# Designing a minibinder against a SnoaL-like protein from Oryzihumus

Target sequence: MAQHQQTIIPPRTFDLQGFTAAVRAKDADRWSDYFDEDAEWLEFRHDQPPSHPHRMQGNIAIHAGLRSVCAGDYGMEVEDTAMSGPNVWFRLVLTRPDGSRVLEHVHLAVADNGLIHRQTDIEAWDLT

Starting binder: MDRERWERRAEELLDVLRELQRRLRAAGEEPYDNPDYADLLDQYAIVSNALYDGSDLSDAADRAMAEAIARVREELER

Structure prediction before any mutation:
């Protein structure tokens, strides 16, 4: 018998293409599958400053939130993606029917299993 | 107080959803394809949104949540 080299499952690569396709399709169910069970999503915006952000803890809470936002009448675009090691960055653009927009600078921290364990959004909103 | 009531419901829903998710995945099933999981997830979204924007929920909504929780908990005990 040849030498038994232990096969260690390597860290899974984040499926950036599949993730962005789910976002663009507003497919909340597939989108939520990219989040680890204990993932955290933090949002910072004009009325949710760093001292008290909006927070979703766990992929179930994230899934429920994504179903709510994807049911809304927003267009969703993903722009300017970049990936380096466990880090993914992109701009998420939500466009309402009246043309007003929410611009989100997004950072994803990816765990060794290839799933997101933390997302942070810094948001700028059209308020008129 | 209504906020404490809905926070308690949200915690109950998450507890049941987490266990159901675990079992469905162990069985090789996608949680969001399961009708009970989808129903409880929608109930959680309703409570979570009410807590977020400070609105209240009806007694009928609360009863529906309790019934759904109880039914799924019974199935999880099998």
């Amino acid at each position: 018998m040849a030498q038994h080299q232990q096969t260690i499952i390597p860290p899974r690569t984040f499926d950036l293409q599949g993730f962005t396709a789910a976002v663009r399709a507003k497919d909340a169910d597939r989108w939520s599958d990219y989040f680890d069970e204990d993932a955290e999503w933090l949002e910072f915006r004009h009325d949710q400053p760093p001292s008290h952000p909006h927070r979703m803890q766990g992929n179930i809470a994230i899934h429920a939130g994504l179903r709510s936002v994807c049911a809304g009448d927003y267009g969703m675009e993903v722009e300017d993606t970049a990936m380096s090691g466990p880090n993914v960055w992109f701009r998420l653009v939500l466009t309402r029917p009246d043309g007003s927009r929410v611009l989100e600078h997004v950072h994803l921290a990816v765990a060794d299993n290839g799933l997101i364990h933390r997302q942070t959004d810094i948001e700028a909103w059209d308020l008129t | 107080m209504d906020r404490e009531r809905w926070e308690r419901r949200a915690e109950e829903l998450l507890d049941v959803l987490r266990e159901l998710q675990r079992r469905l995945r162990a069985a090789g099933e996608e949680p969001y394809d399961n009708p009970d999981y989808a129903d409880l997830l929608d109930q959680y979204a309703i409570v979570s949104n009410a807590l977020y924007d400070g609105s209240d929920l009806s007694d009928a909504a609360d009863r529906a949540m309790a019934e759904a929780i109880a039914r799924v908990r019974e199935e999880l005990e099998r």

Every structure described here is computed, and every gain, loss or unchanged result is a prediction rather than a measurement.

## Q21A, E30W and Y52V

The variant with Q21A, E30W and Y52V scores below the starting design. On the binder's first helix, A21 loses the contact Q21 makes with target I60. On the second, V52 gives up the tyrosine's hydrogen bonds to target R45 and Q48 and its packing against H54.

In the connecting loop, W30 removes a negative charge near target D33, hydrogen-bonds to that residue and packs against D29. This looks helpful, but the losses from the shorter side chains probably outweigh it. The start remains the working design.

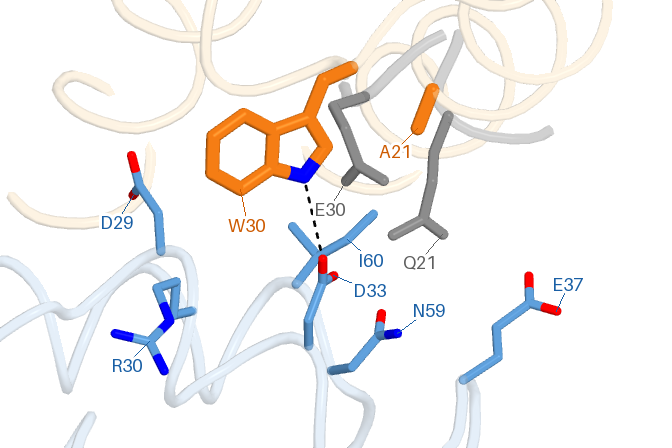
E30W and Q21A near target D29, D33 and I60, with old side chains in gray, new ones in orange and target residues in blue. Dashes in these pictures mark polar contacts in a single prediction; the discussion ignores those that don't recur across predictions.

## Y37F and N49G

With Y37F and N49G in helix 2, the binder is predicted to bind much more weakly, and neither is kept. Both original residues only graze the target, Y37 at I60 and H63, and N49 at S68. F37 rests against I60, while G49 has no lasting contact.

The binder also shifts, and its Y32 trades contacts with target D29 and D33 for a hydrogen bond to H63. Glycine tends to destabilize helices, which may contribute, but the pair cannot be separated here.

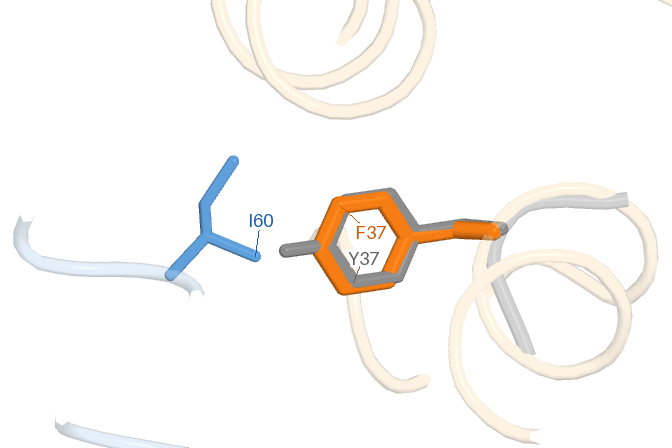
Y37F beside target I60, with the old binder overlaid on the new pose.

## L17V and Q21N

L17V with Q21N makes a far poorer predicted binder and is dropped. Both helix 1 positions originally touch target I60. V17 still does, but N21 falls out of reach, the pose moves, and binder L41 loses its packing against target R67. Shorter side chains probably cover the hydrophobic isoleucine less well, and valine and asparagine are also weaker helix formers than the residues they replace.

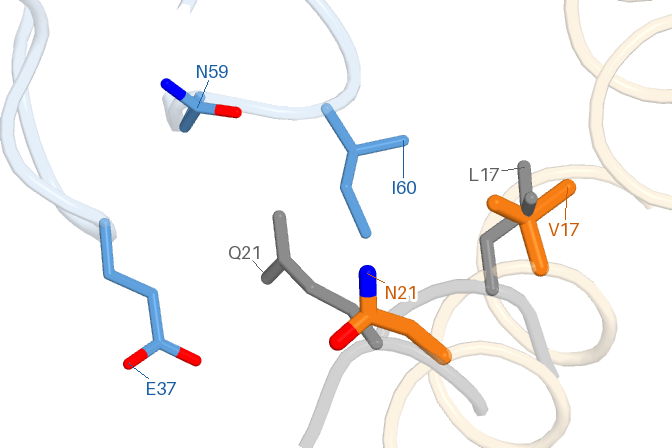
Q21N and L17V near target E37, N59 and I60.

## R25K, D42Q and Y44E

Combining R25K, D42Q and Y44E is predicted to impair binding severely. The complex cannot be modelled reliably, so only the old contacts offer clues. Binder R25 forms a salt bridge with target D33, D42 forms one with target R67, and Y44 lies over target A61 and A64. A charged glutamate is a plausible mismatch for those alanine methyl groups, though all the replacements may contribute. The working design is unchanged.

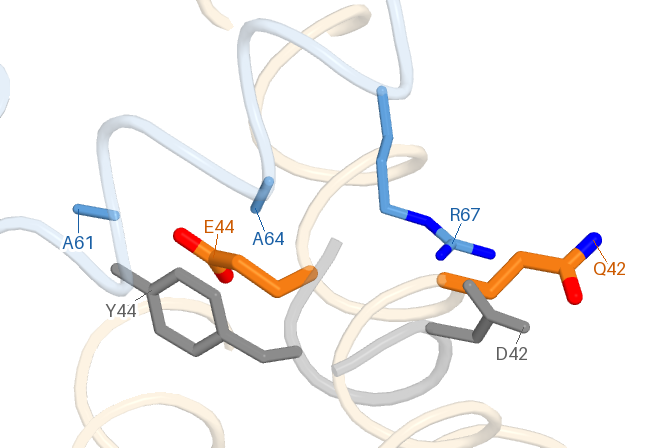
Y44E and D42Q with target A61, A64 and R67.

## Y44L and Y52F

The Y44L and Y52F variant scores far below the working design and is set aside. L44 keeps target A64 but no longer reaches A61. F52, lacking the hydroxyl, loses the hydrogen bond to target Q48 and also leaves H54. It packs against target R45 and W125 instead, with a backbone hydrogen bond to R45. Hydrophobicity alone seems insufficient here: ring coverage at 44, the hydroxyl at 52, or both may matter.

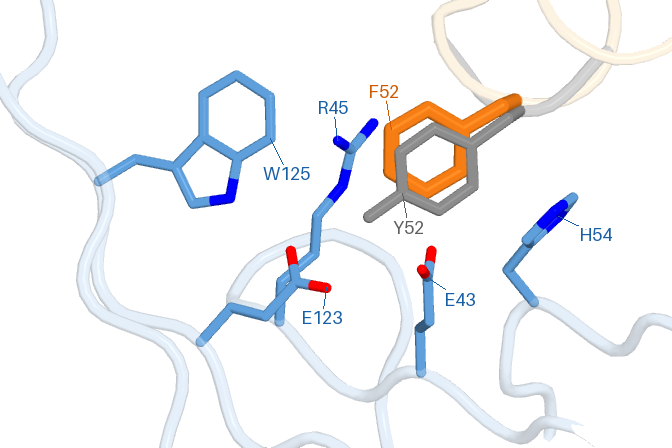
Y52F near target R45, H54 and W125, with the old binder overlaid on the new pose.

## L17K and L41A

L17K together with L41A is predicted to weaken binding sharply, leaving no dependable model of the complex. In the working design, L17 sits against target I60, and L41 spans target H63, A64 and R67. Lysine would put a charge beside a hydrophobic side chain, while alanine removes most of the leucine's packing surface. Either could be responsible, and both are discarded.

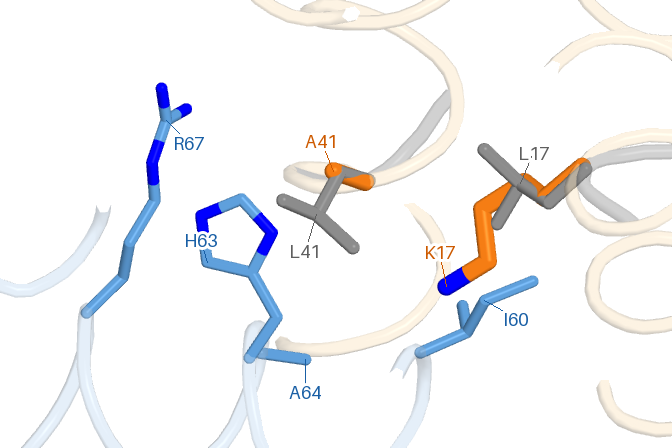
L41A and L17K near target I60, H63, A64 and R67, with the variant overlaid on the earlier pose.

## E11R and D33T

The binder replacements E11R and D33T leave predicted binding about the same. Neither position, in helix 1 and the loop respectively, has a persistent target contact before or after. That probably explains why even a charge reversal is tolerated. The starting design stays in place.

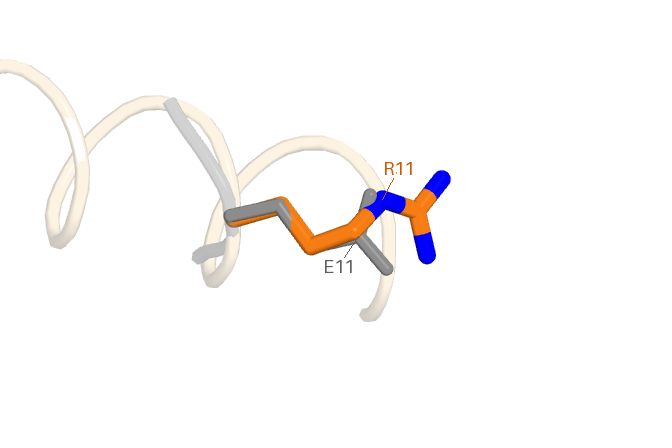
E11R, with no target residue close enough to be drawn.

## E30R and Y32S

With E30R and Y32S in the loop, the variant is predicted to bind more tightly and becomes the working design. Binder E30 places its negative charge near target D33, whereas R30 forms a salt bridge with it. S32 keeps contact with target D29 but loses the tyrosine's packing against H63 and its hydrogen bond to D33. Turning repulsion into attraction is the likeliest source of the gain, although the serine's share is not isolated.

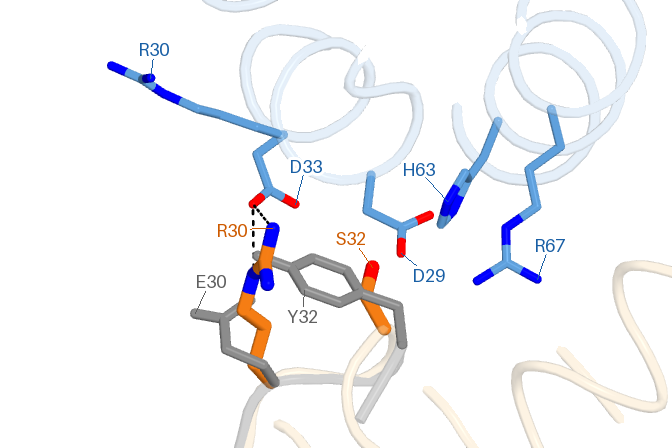
Y32S and E30R among target D29, D33, H63 and R67.

## R18K and A45M

Adding R18K and A45M is predicted to improve binding, and both are carried forward. Binder K18 touches target I60 just as the arginine does. The visible difference is in helix 2, where A45 reaches only target A64 but M45 extends to R67 and S68 too. Methionine's long, flexible side chain probably fills space that alanine leaves open along the target helix, though K18 may also help.

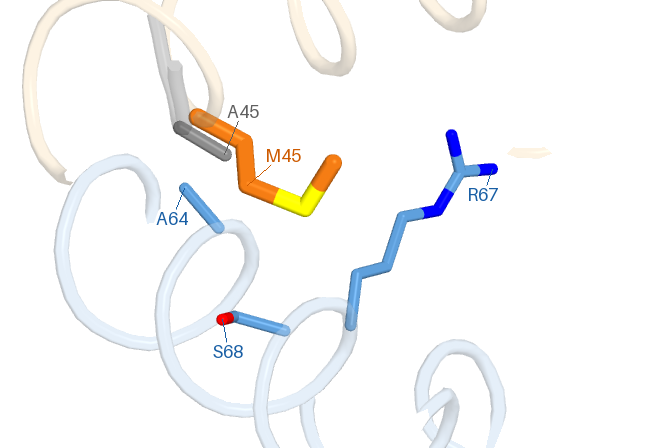
A45M against target A64, R67 and S68.

## D42N and Y44F

D42N with Y44F scores about level with the working design and is not adopted. Neutral N42 loses the salt bridge to target R67. F44 keeps target A61 and A64 and adds I60, suggesting that the ring matters more than the hydroxyl on this nonpolar patch. Either both replacements have little effect, or better packing offsets the lost charge pair.

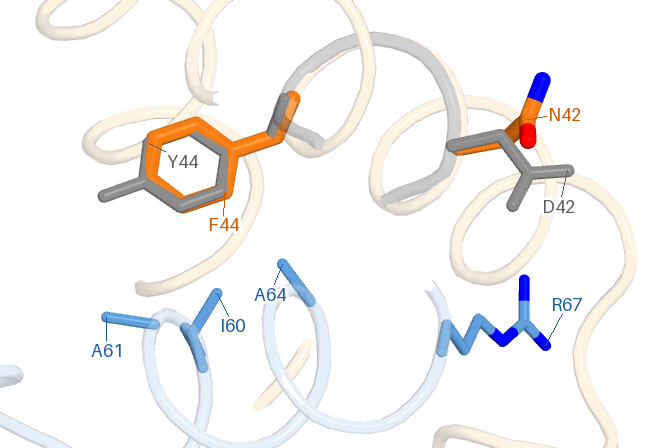
Y44F and D42N with target I60, A61, A64 and R67.

## R25E, Y37F and D42S

The combination of R25E, Y37F and D42S is a much poorer predicted binder and is not retained. S42 only brushes target R67, with no salt bridge. Binder R25 lightly touches target E37 and N59, and E25 loses even that, while F37 stays marginal beside target H63.

Because the previous variant tolerates losing the same salt bridge, that loss may not be the whole explanation. E25 could be repelled by the nearby acidic target surface, and Y37F has now appeared in two variants that fare badly.

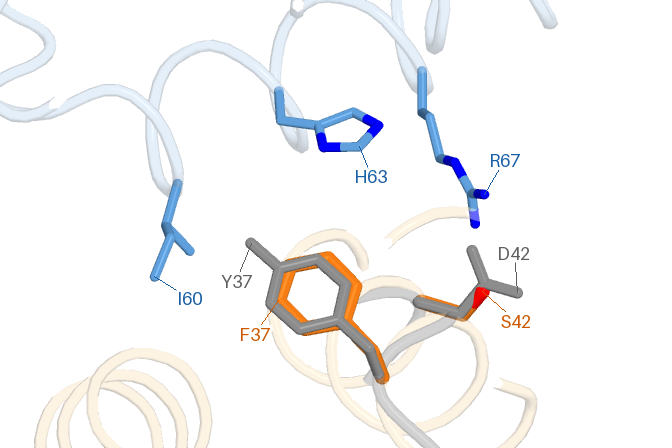
Y37F and D42S near target I60, H63 and R67.

## Q21R and R30E

Q21R plus R30E is predicted to bind far more weakly, so the working design stands. R21 preserves the glutamine's hydrogen bond to target N59 and its packing against I60, and adds a salt bridge to target E37. Binder E30, however, turns the salt bridge with target D33 back into a meeting of like charges. With position 21 losing no contact, the reversal at 30 is the stronger suspect.

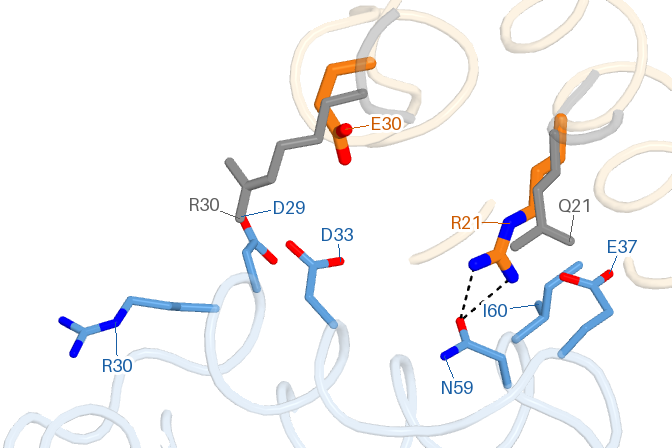
Q21R and R30E near target D33, E37, N59 and I60.

## K18R, M45I and A64R

Introducing K18R, M45I and A64R into the binder puts it well below the working design, and none is kept. R18 still touches target I60, and binder position 64, in helix 3, stays clear of the target. I45 retains target A64 and R67 but loses S68.

Further along the interface, binder Y44 loses target A61, and the hydrogen bonds from N49 to target S68 and from Y52 to target R45 disappear. A new salt bridge between binder R22 and target E37 does not compensate. The shorter, branched isoleucine may seat helix 2 less well than methionine.

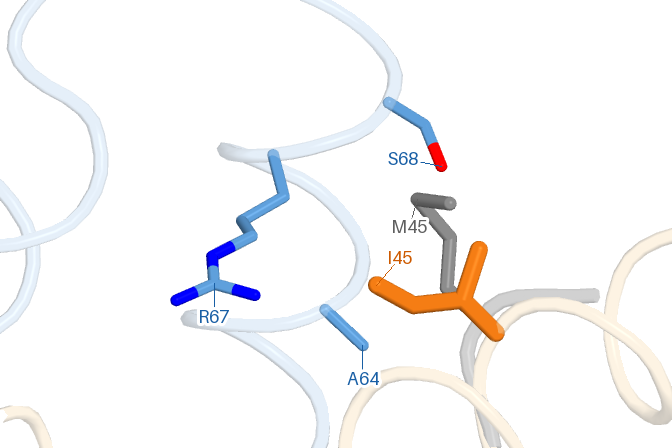
M45I beside target A64, R67 and S68.

## Q21Y, L41S and E74A

The variant carrying Q21Y, L41S and E74A scores above the working design and takes its place. Y21 keeps target I60 but gives up the hydrogen bond to N59. S41 loses the leucine's packing against target H63 and A64, yet still touches R67 and now hydrogen-bonds to it. Position 74 makes no steady contact either way.

The pose shifts as well. Binder R30 leaves target D33 for D27 and D29, R25 pairs with D33, and L14 gains target A61, while M45 loses R67. A small polar residue at 41 may permit this rearrangement, letting both arginines find acidic partners.

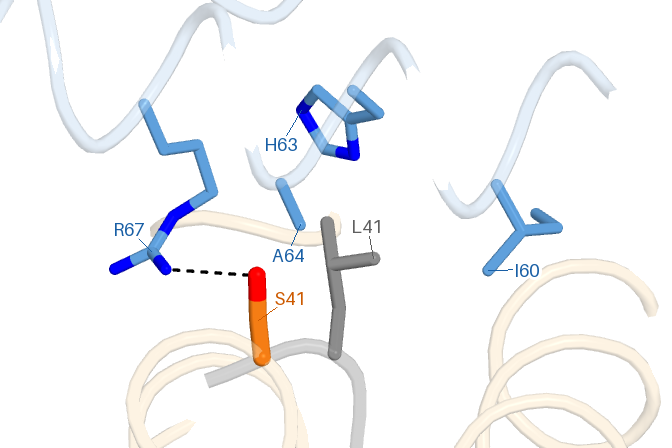
L41S near target I60, H63, A64 and R67.

## R30Y and Y52Q

R30Y and Y52Q together are predicted to impair binding, and the working design keeps its arginine and tyrosine. Y30 still lies against target D29 but cannot form salt bridges with D27 and D29. Binder Y52 now packs against target R45, Q48, H52, P53 and H54, whereas Q52 retains only H54, adding a hydrogen bond there. Lost charge pairing and lost aromatic coverage are both reasonable explanations.

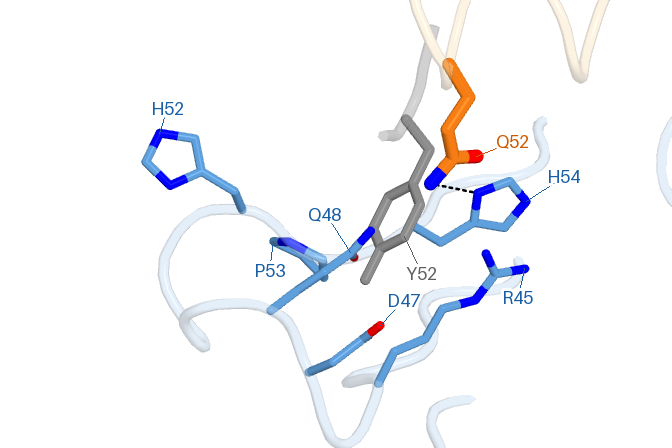
Y52Q among target R45, Q48, H52, P53 and H54.

## W6K, K18I and S41L

With W6K, K18I and S41L, the variant is a poorer predicted binder and is not carried forward. Position 6 stays off the interface, and I18 touches target I60 as the lysine does. L41 regains target H63 and A64 but loses the hydrogen bond to R67.

The binder moves again, and the salt bridges from its R25 to target D33 and R30 to target D27 break, despite new contacts around target E37. This supports the idea that serine at 41 permits a favorable pose, without ruling out the other replacements.

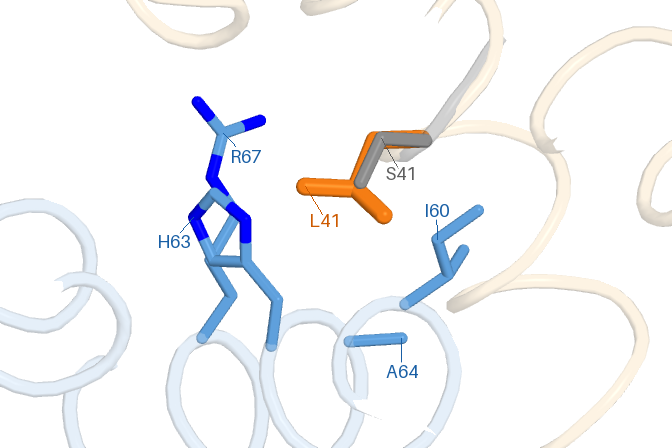
S41L near target I60, H63, A64 and R67, with the old binder overlaid on the new pose.

## What the predictions favor for this target

The best design carries R18K, Q21Y, E30R, Y32S, L41S, A45M and E74A. It scores far above the start, and its interface is modelled with confidence.

Final binder: MDRERWERRAEELLDVLKELYRRLRAAGERPSDNPDYADLSDQYMIVSNALYDGSDLSDAADRAMAEAIARVRAELER

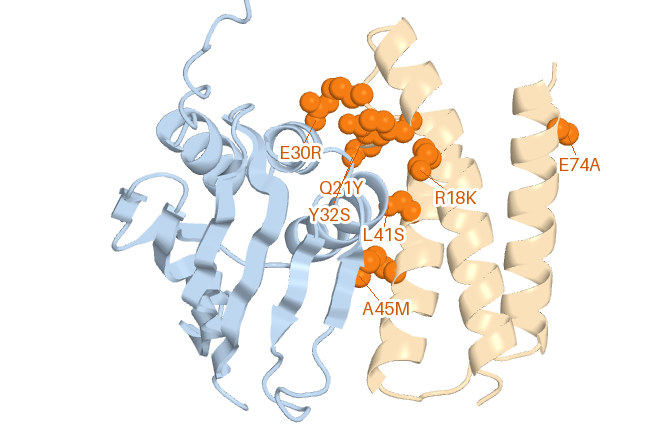
The whole final complex, with the target in pale blue, the binder in pale orange and side chains that differ from the start as orange spheres.

The predictions favor nonpolar coverage of the target helix running from I60 to S68. Binder L14, L17, K18 and Y21 surround I60, an aromatic ring at 44 covers A61 and A64, and a long, flexible M45 reaches M56, A64, G65 and S68. Tyrosine at 52 covers the neighboring patch around target R45 and H54.

The target's acidic D27, D29 and D33 call for positive charge, most clearly arginine at binder position 30, supported by R25. Target R67 suits polar partners: small serines at 32 and 41, and D42, whose salt bridge may be dispensable. Y37 hydrogen-bonds to target H63 and is worth retaining.

Since every replacement is tested alongside others, the warnings are inferences. The predictions argue against acidic residues at binder positions 25, 30 and 44, a shorter or charged side chain at 17, very short ones at 21, isoleucine at 45, and replacing the tyrosines at 37 or 52.